User: A phenylalanine sits on a short helix of my target, with several tyrosines sharing its site. The target is an iron-sulfur cluster biosynthesis family protein from Paenibacillaceae, and the design is a 91-residue minibinder.

Target: MIKMEVSPLAARRLRDNLGNQPGVIKLYYDTEGCGCDGVNTLLIQSQKGQFDLPIDAGDLSFVVDQQHQIFYEDTLWLDAEENYPTFKLSGKSSTYSTNVQLRDMRQASAI

Starting design: GPRVLYRLEREVDVREPDALADRLAEELRREGSELLRRQYGLSDESIRILVSMFRNHVFLAAREARERGLRMRVSFEILEEKFRLVIDIYR

Folding the sequences together gives this model.
Amino acid sequence: MIKMEVSPLAARRLRDNLGNQPGVIKLYYDTEGCGCDGVNTLLIQSQKGQFDLPIDAGDLSFVVDQQHQIFYEDTLWLDAEENYPTFKLSGKSSTYSTNVQLRDMRQASAI
Amino acid sequence: GPRVLYRLEREVDVREPDALADRLAEELRREGSELLRRQYGLSDESIRILVSMFRNHVFLAAREARERGLRMRVSFEILEEKFRLVIDIYR
Repeated sequence: MIKMEVSPLAARRLRDNLGNQPGVIKLYYDTEGCGCDGVNTLLIQSQKGQFDLPIDAGDLSFVVDQQHQIFYEDTLWLDAEENYPTFKLSGKSSTYSTNVQLRDMRQASAI
Repeated sequence: GPRVLYRLEREVDVREPDALADRLAEELRREGSELLRRQYGLSDESIRILVSMFRNHVFLAAREARERGLRMRVSFEILEEKFRLVIDIYR
């Protein structure tokens, strides 16, 4: 199981975006947008997918697709900065992204 | 200890980060795809995504190493139950 260390600012921002509505945060590498390069993305979804596995992030509900979990290090750090809307994702051995996007997919399916 | 099914380990030239990342990603795709499929049950789409993530890791590390005038080593291993990537940047 991956462990996600979420900074205080990152956690507050995630909780603010989750609001009072049920949701999970999916760690996802989006390859559809920019040619051959992908973008690390956090997707807020109403519920986990059939093949999603939990990430240990304390009281935050993080998930990852079971086939994709093996490419991540066992411990990840998620950070944020006051002046930037995006997140930073890193591991012990490498940095994954300094520009992680947060996208709330629950609003796309709102009544 | 864990059994290594495939290993790539080498000091790399960081002068052209895009070209380096492309070459190592193609080597992983070529040499590792069948093991990843057979050992972990990965779909072709999942393998493509993982190779793309690996490319991105190599690219970012190589660009940093070049900017700082440092050397870089990449170690990538497919184990029975775990995929392991270590990138070292050093003087």

How do they meet?

Advisor: Every structure and binding effect here is a computer prediction, not a measurement. That phenylalanine is target F71, and L50 and M53 of the binder's second helix lie against it. M53 also reaches target Y29, Y72 and Y96, while the binder loop before that helix hydrogen-bonds to target Q67. Each trial alters the best binder so far, called the working design, and is compared with it.

User: What does the substitution G41W do in that loop?

Advisor: Predicted binding is essentially unchanged. This position hydrogen-bonds to target Q67 through its backbone, which tryptophan can do as well as glycine. The working design keeps G41.

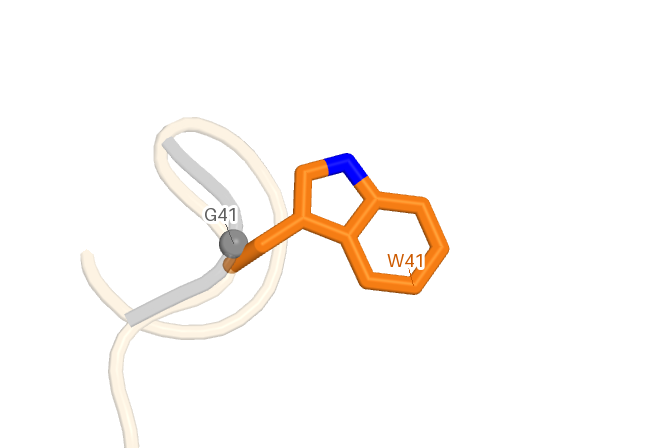
Binder G41W, with no target residue near enough to draw; close-ups show the old side chain in gray, the new in orange and target residues in blue. Here and below, any dashes link polar atoms that lie close in one sampled model; the text goes by what most predictions agree on, which may be fewer bonds.

User: And G41P, at the same spot?

Advisor: Again the model sees no real difference. The backbone bond to target Q67 survives, and binder S52 adds one to target Y29. The loop apparently does not need glycine's flexibility here, but proline is not adopted.

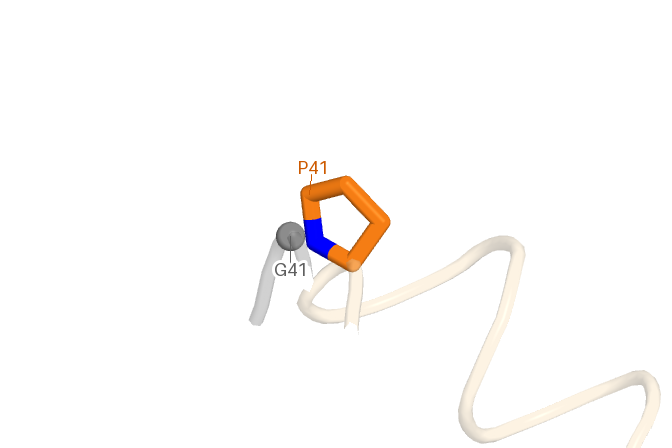
Binder G41P, with no target residue close enough to show.

User: What about L50G, in the second helix?

Advisor: The design is far more likely to bind, by the model, and becomes the working design. Leucine rests on target F71, whereas glycine only grazes it. Binder L36 and L42 now meet F71 and binder I49 meets target H68, though binder S46 loses its hydrogen bond to H68. Glycine usually destabilizes a helix, but here the freed space may let its neighbors settle around the target's ring.

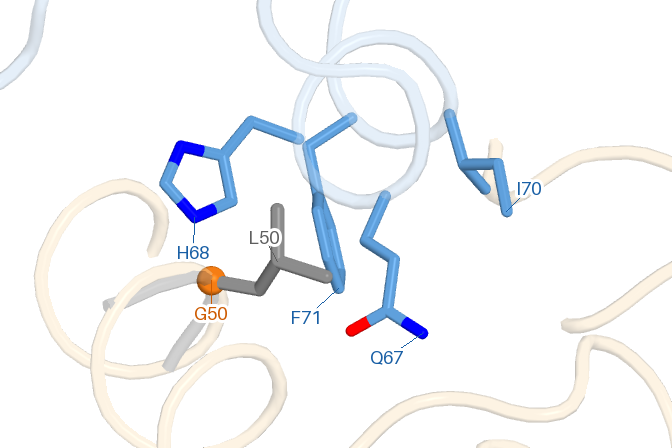
Binder L50G beside target Q67, H68, I70 and F71.

User: How does L60Y fare, further along that helix?

Advisor: It leaves predicted binding about level, so L60 stays. Leucine skims target Y96, and tyrosine only brushes T95 and Y96. Binder S52 bonds to the backbone of target C36 and binder H57 meets target Y72, with no evident benefit.

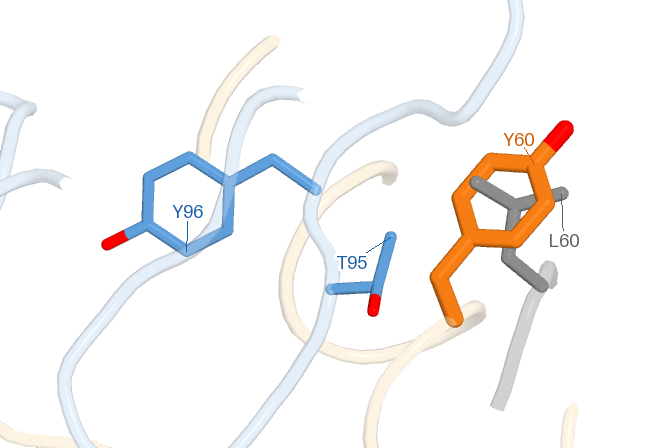
Binder L60Y near target T95 and Y96.

User: And S46H, near the helix's start?

Advisor: Predicted binding is reduced, and serine is retained. Both residues touch target Q67 and hydrogen-bond to it, so the contacts do not explain the drop. The larger ring may simply fit less comfortably.

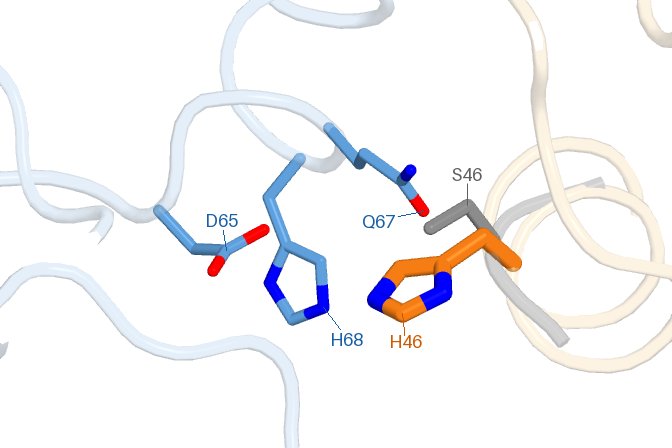
Binder S46H with target D65, Q67 and H68.

User: Suppose one trial combines I49L and R55K, both in this helix?

Advisor: The pair is about as likely to bind as the working design, by the model, and neither is carried forward. Leucine covers target Y29 and H68 as isoleucine does, and lysine preserves arginine's salt bridge to target D37 while also leaning on it. Binder M53 picks up target Y96. Both substitutions conserve their chemistry, which probably accounts for the tie.

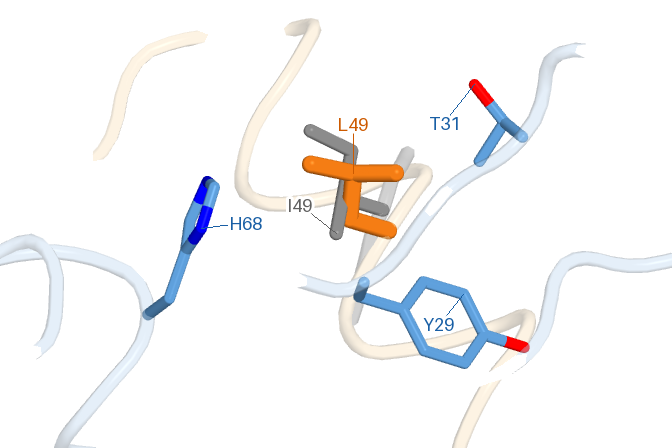
Binder I49L with target Y29, T31 and H68.

User: What happens with R48Q, in the same helix?

Advisor: There is little change in predicted binding, and R48 remains. Arginine's hydrogen bond to target T31 disappears and glutamine finds no lasting partner, while binder I87 comes against target S94. The T31 bond therefore looks dispensable.

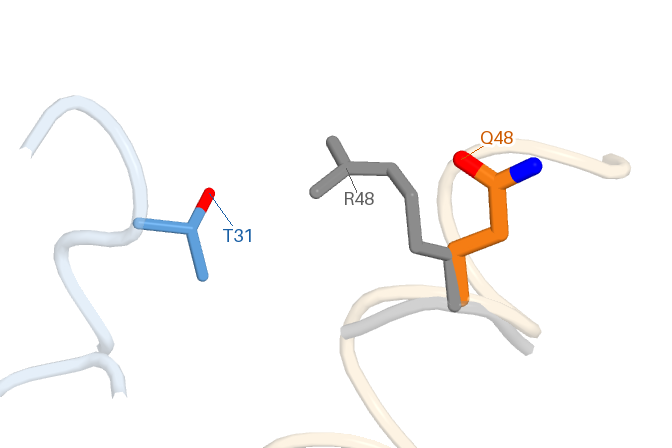
Binder R48Q near target T31.

User: And H57E, toward the helix's far end?

Advisor: Predicted binding holds steady. Glutamate lies against target Y96 as histidine does and adds a hydrogen bond to target S94, and the backbones of binder F83 and target I70 form another. Burying a charge has a cost that may offset these gains. The working design keeps H57.

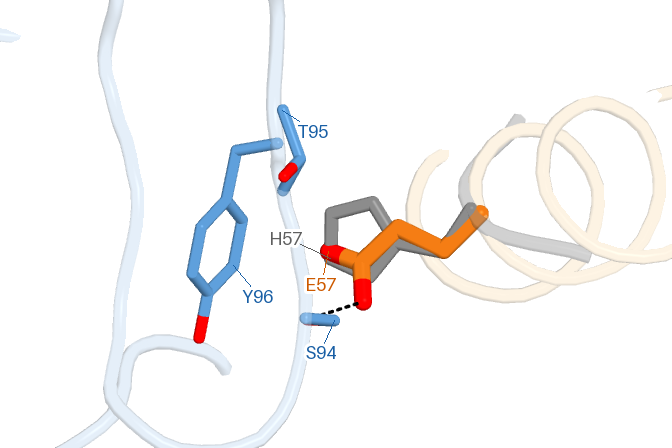
Binder H57E with target S94, T95 and Y96.

User: What about F83P with V86T, in the binder's third strand?

Advisor: Predicted binding is greatly improved, and both enter the working design. Phenylalanine contacts target F71, while proline sits against both I70 and F71. Binder K82 also gains target I70 and binder M53 gains target Y96, though binder L36 leaves F71. Neither residue at position 86 has a consistent target contact. The compact proline may nest better against this hydrophobic patch, but the trial cannot separate the two substitutions.

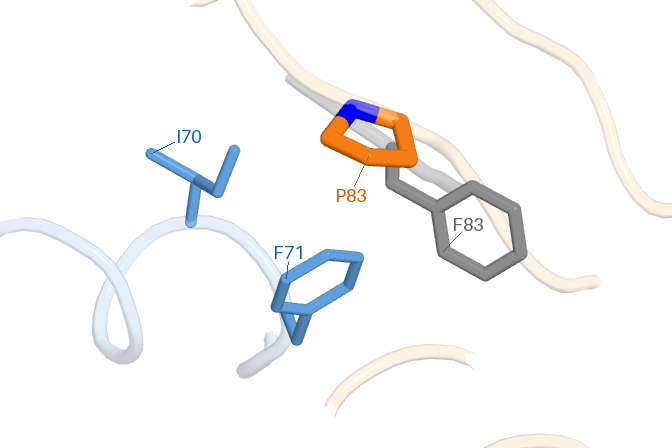
Binder F83P beside target I70 and F71.

User: Back in the second helix, what does I49H do?

Advisor: It makes the design less likely to bind, by the model, so I49 stays. Histidine still touches target Y29 and H68. Binder E45 gains a hydrogen bond to H68, and binder R48 loses its bond to target T31. Since leucine is tolerated, this position seems to prefer an aliphatic side chain to a polar ring.

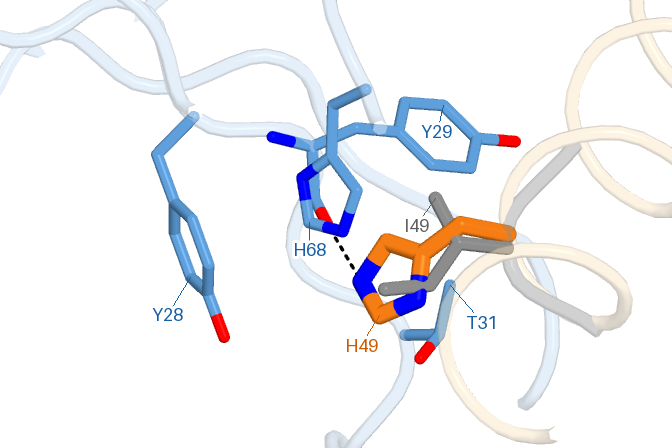
Binder I49H among target Y28, Y29, T31 and H68.

User: How does H57F compare?

Advisor: Predicted binding falls, and the substitution is dropped. Phenylalanine extends histidine's contact with target Y96 to S94 and T95, and binder S46 bonds to target H68. A ring with no hydrogen-bonding groups may be a poor cover for this hydroxyl-rich target loop, even though it touches more of it.

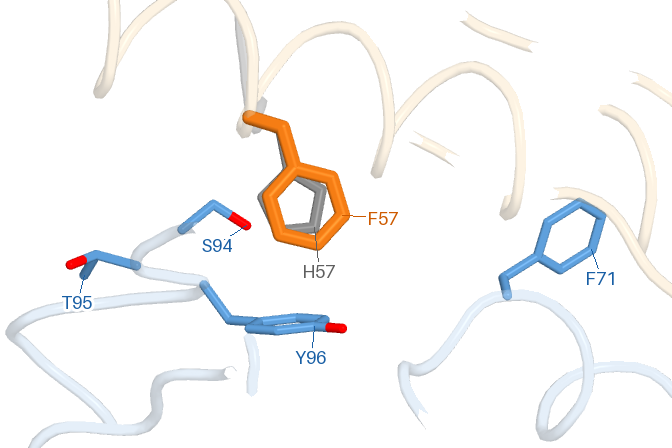
Binder H57F with target F71, S94, T95 and Y96.

User: And L60M?

Advisor: The model rates binding about the same. Leucine is only just in reach of target T95 and Y96, while the longer methionine settles on Y96 and S97. Closer contact here seems to be worth little, and L60 is kept.

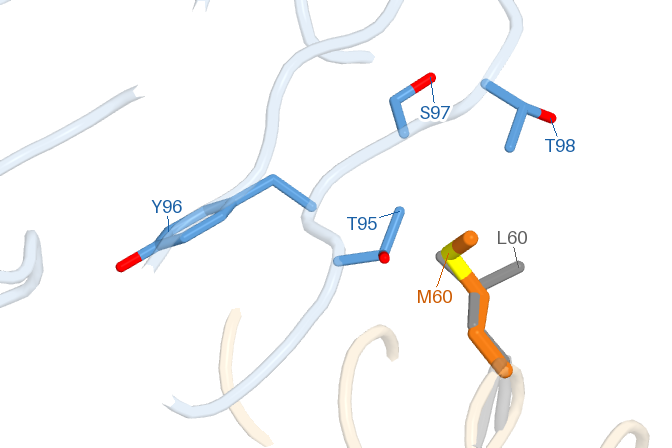
Binder L60M near target T95, Y96, S97 and T98.

User: What does H57R give?

Advisor: Predicted binding is improved, and R57 joins the working design. Arginine retains the contact with target Y96, forms a salt bridge with target E73, and hydrogen-bonds to target S93, S94 and Y96. Binder N56 trades its bond to the Y96 backbone for bonds to target Y29 and the G38 backbone, and binder S46 bonds to target H68. Arginine's long reach and positive, hydrogen-donating tip plausibly suit an acid surrounded by polar groups.

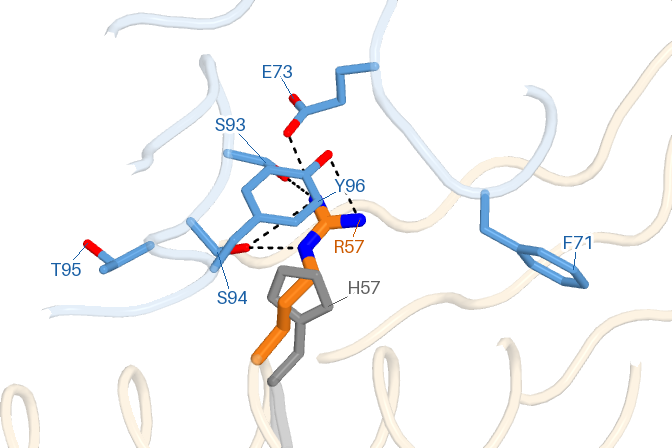
Binder H57R with target F71, E73, S93, S94, T95 and Y96.

User: What if R48Y and R57F come together?

Advisor: That design is far less likely to bind, by the model, and both arginines stay. Tyrosine at 48 touches target T31 without the hydrogen bond. Phenylalanine at 57 lies along target S94, T95 and Y96 but forfeits arginine's salt bridge and hydrogen bonds. Binder S52 and N56 also let go of target Y29, with N56 returning to the Y96 backbone. The earlier single substitutions point toward position 57, although R48Y may contribute.

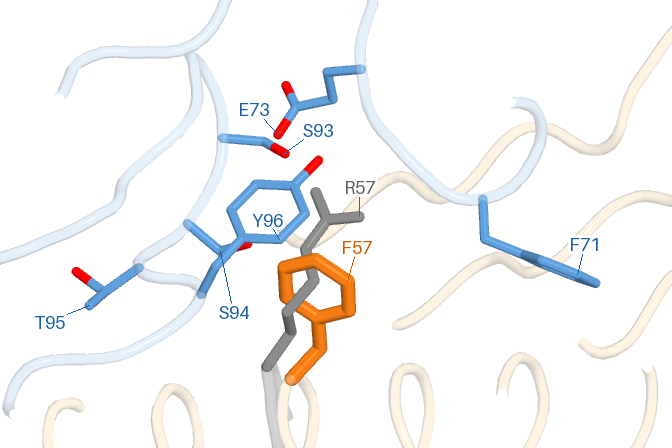
Binder R57F with target F71, E73, S93, S94, T95 and Y96.

User: And R57Y alone?

Advisor: Predicted binding is sharply reduced, so R57 remains. Tyrosine stays against target Y96 and hydrogen-bonds to target N40, but arginine's polar network is gone. Binder S52 and N56 lose contacts with target Y29, and binder M53 parts from Y96. A hydroxyl on a rigid ring apparently cannot stand in for arginine's tip.

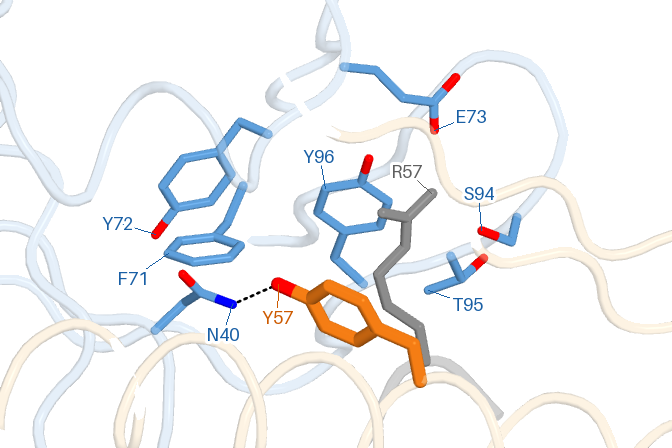
Binder R57Y with target N40, F71, Y72, E73, S94, T95 and Y96.

User: In the loop before the helix, what about S43L?

Advisor: No appreciable change in predicted binding follows, and S43 stays. The backbone bond to target Q67 persists, while serine's side-chain bond gives way to simple contact. Binder S46 loses its bond to target H68 at no apparent cost.

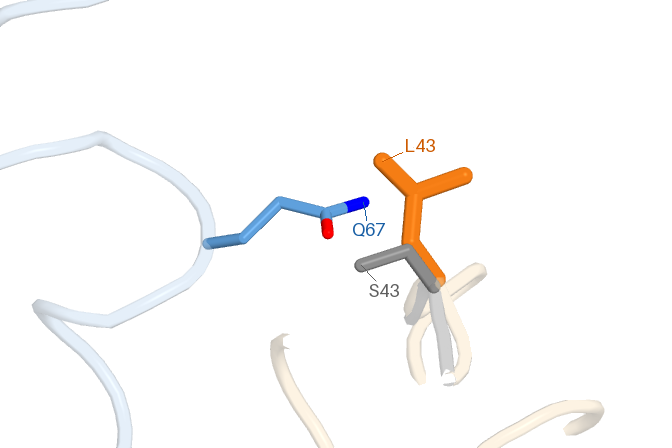
Binder S43L beside target Q67.

User: And S43G?

Advisor: This too leaves predicted binding much as it is, and is not adopted. Only the backbone bond to target Q67 remains. With serine, leucine and glycine faring alike, the side chain probably matters little.

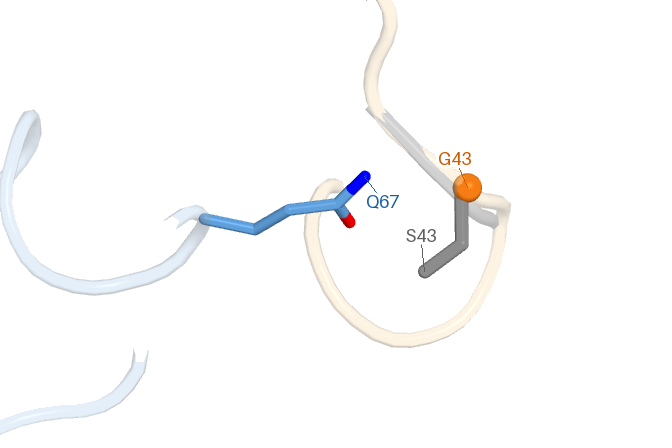
Binder S43G beside target Q67.

User: How about G50W in the helix with I87L in the third strand?

Advisor: Together they reduce predicted binding, and neither is kept. Tryptophan presses on target F71 where glycine leaves room, and leucine touches target S94 just as isoleucine does. Binder I49 loses target H68, and binder N56 swaps its bonds to target Y29 and G38 for the Y96 backbone. Bulk at 50 may displace its neighbors, consistent with L50G, but a cost from I87L cannot be excluded.

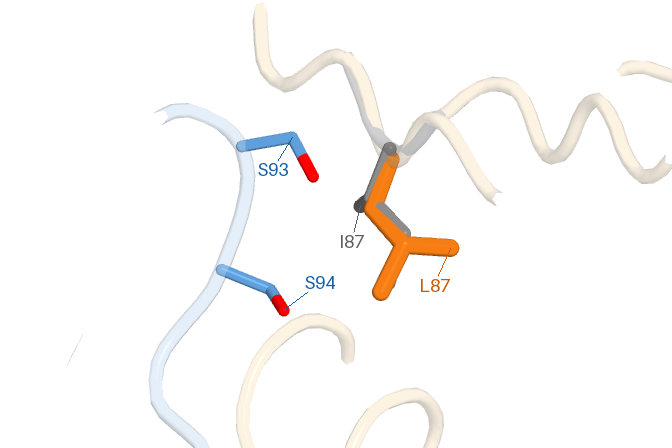
Binder I87L near target S93 and S94.

User: What does M53F do, in the middle of the helix?

Advisor: By the model, binding becomes less likely, so methionine stays. Both side chains contact target Y29, F71, Y72 and Y96. With phenylalanine, however, binder N56 again trades target Y29 and G38 for the Y96 backbone, and binder I87 leaves target S94. Flexible methionine may conform to this aromatic pocket in a way that a stiff ring cannot.

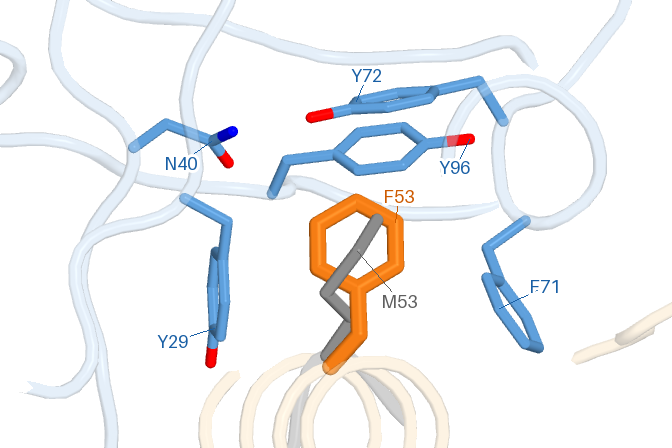
Binder M53F among target Y29, N40, F71, Y72 and Y96.

User: Which design comes out best overall?

Advisor: The one carrying L50G, H57R, F83P and V86T. By the model, it is far more likely to bind than the start, and its interface is predicted with confidence.

Final design: GPRVLYRLEREVDVREPDALADRLAEELRREGSELLRRQYGLSDESIRIGVSMFRNRVFLAAREARERGLRMRVSFEILEEKPRLTIDIYR

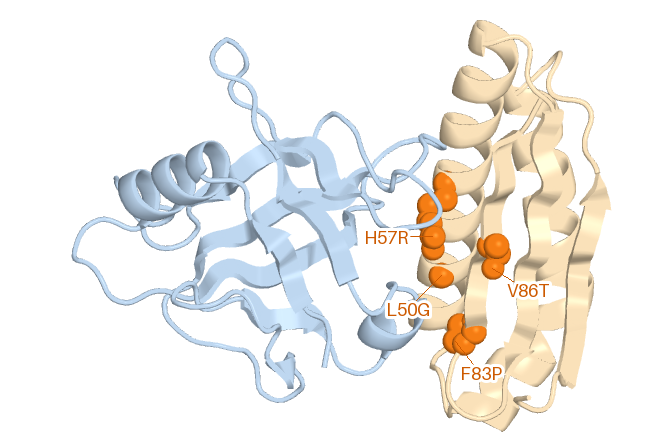
The final complex, with the target in pale blue, the binder in pale orange and side chains that differ from the start as orange spheres.

User: So what does this target want from a binder?

Advisor: The predictions favor a close fit around target F71 and its neighbors. On the binder, that means glycine at 50 to leave room, flexible methionine at 53 in the aromatic pocket, and an aliphatic residue at 49 against target Y29 and H68. Proline at 83, facing target I70 and F71, is favored in combination with threonine at 86.

For the polar surroundings, they favor arginine at binder position 57, reaching target E73 and the loop from S93 to Y96. Small serine at binder 46 and the backbone at 41 and 43 serve target Q67, and either arginine or lysine at binder 55 pairs with target D37.

Binder positions 41, 43 and 60 tolerate the substitutions tried, and 48 accepts glutamine. The predictions argue against bulk at 50, histidine at 46 or 49, phenylalanine at 53, and phenylalanine or tyrosine at 57, even where the new side chain touches more of the target.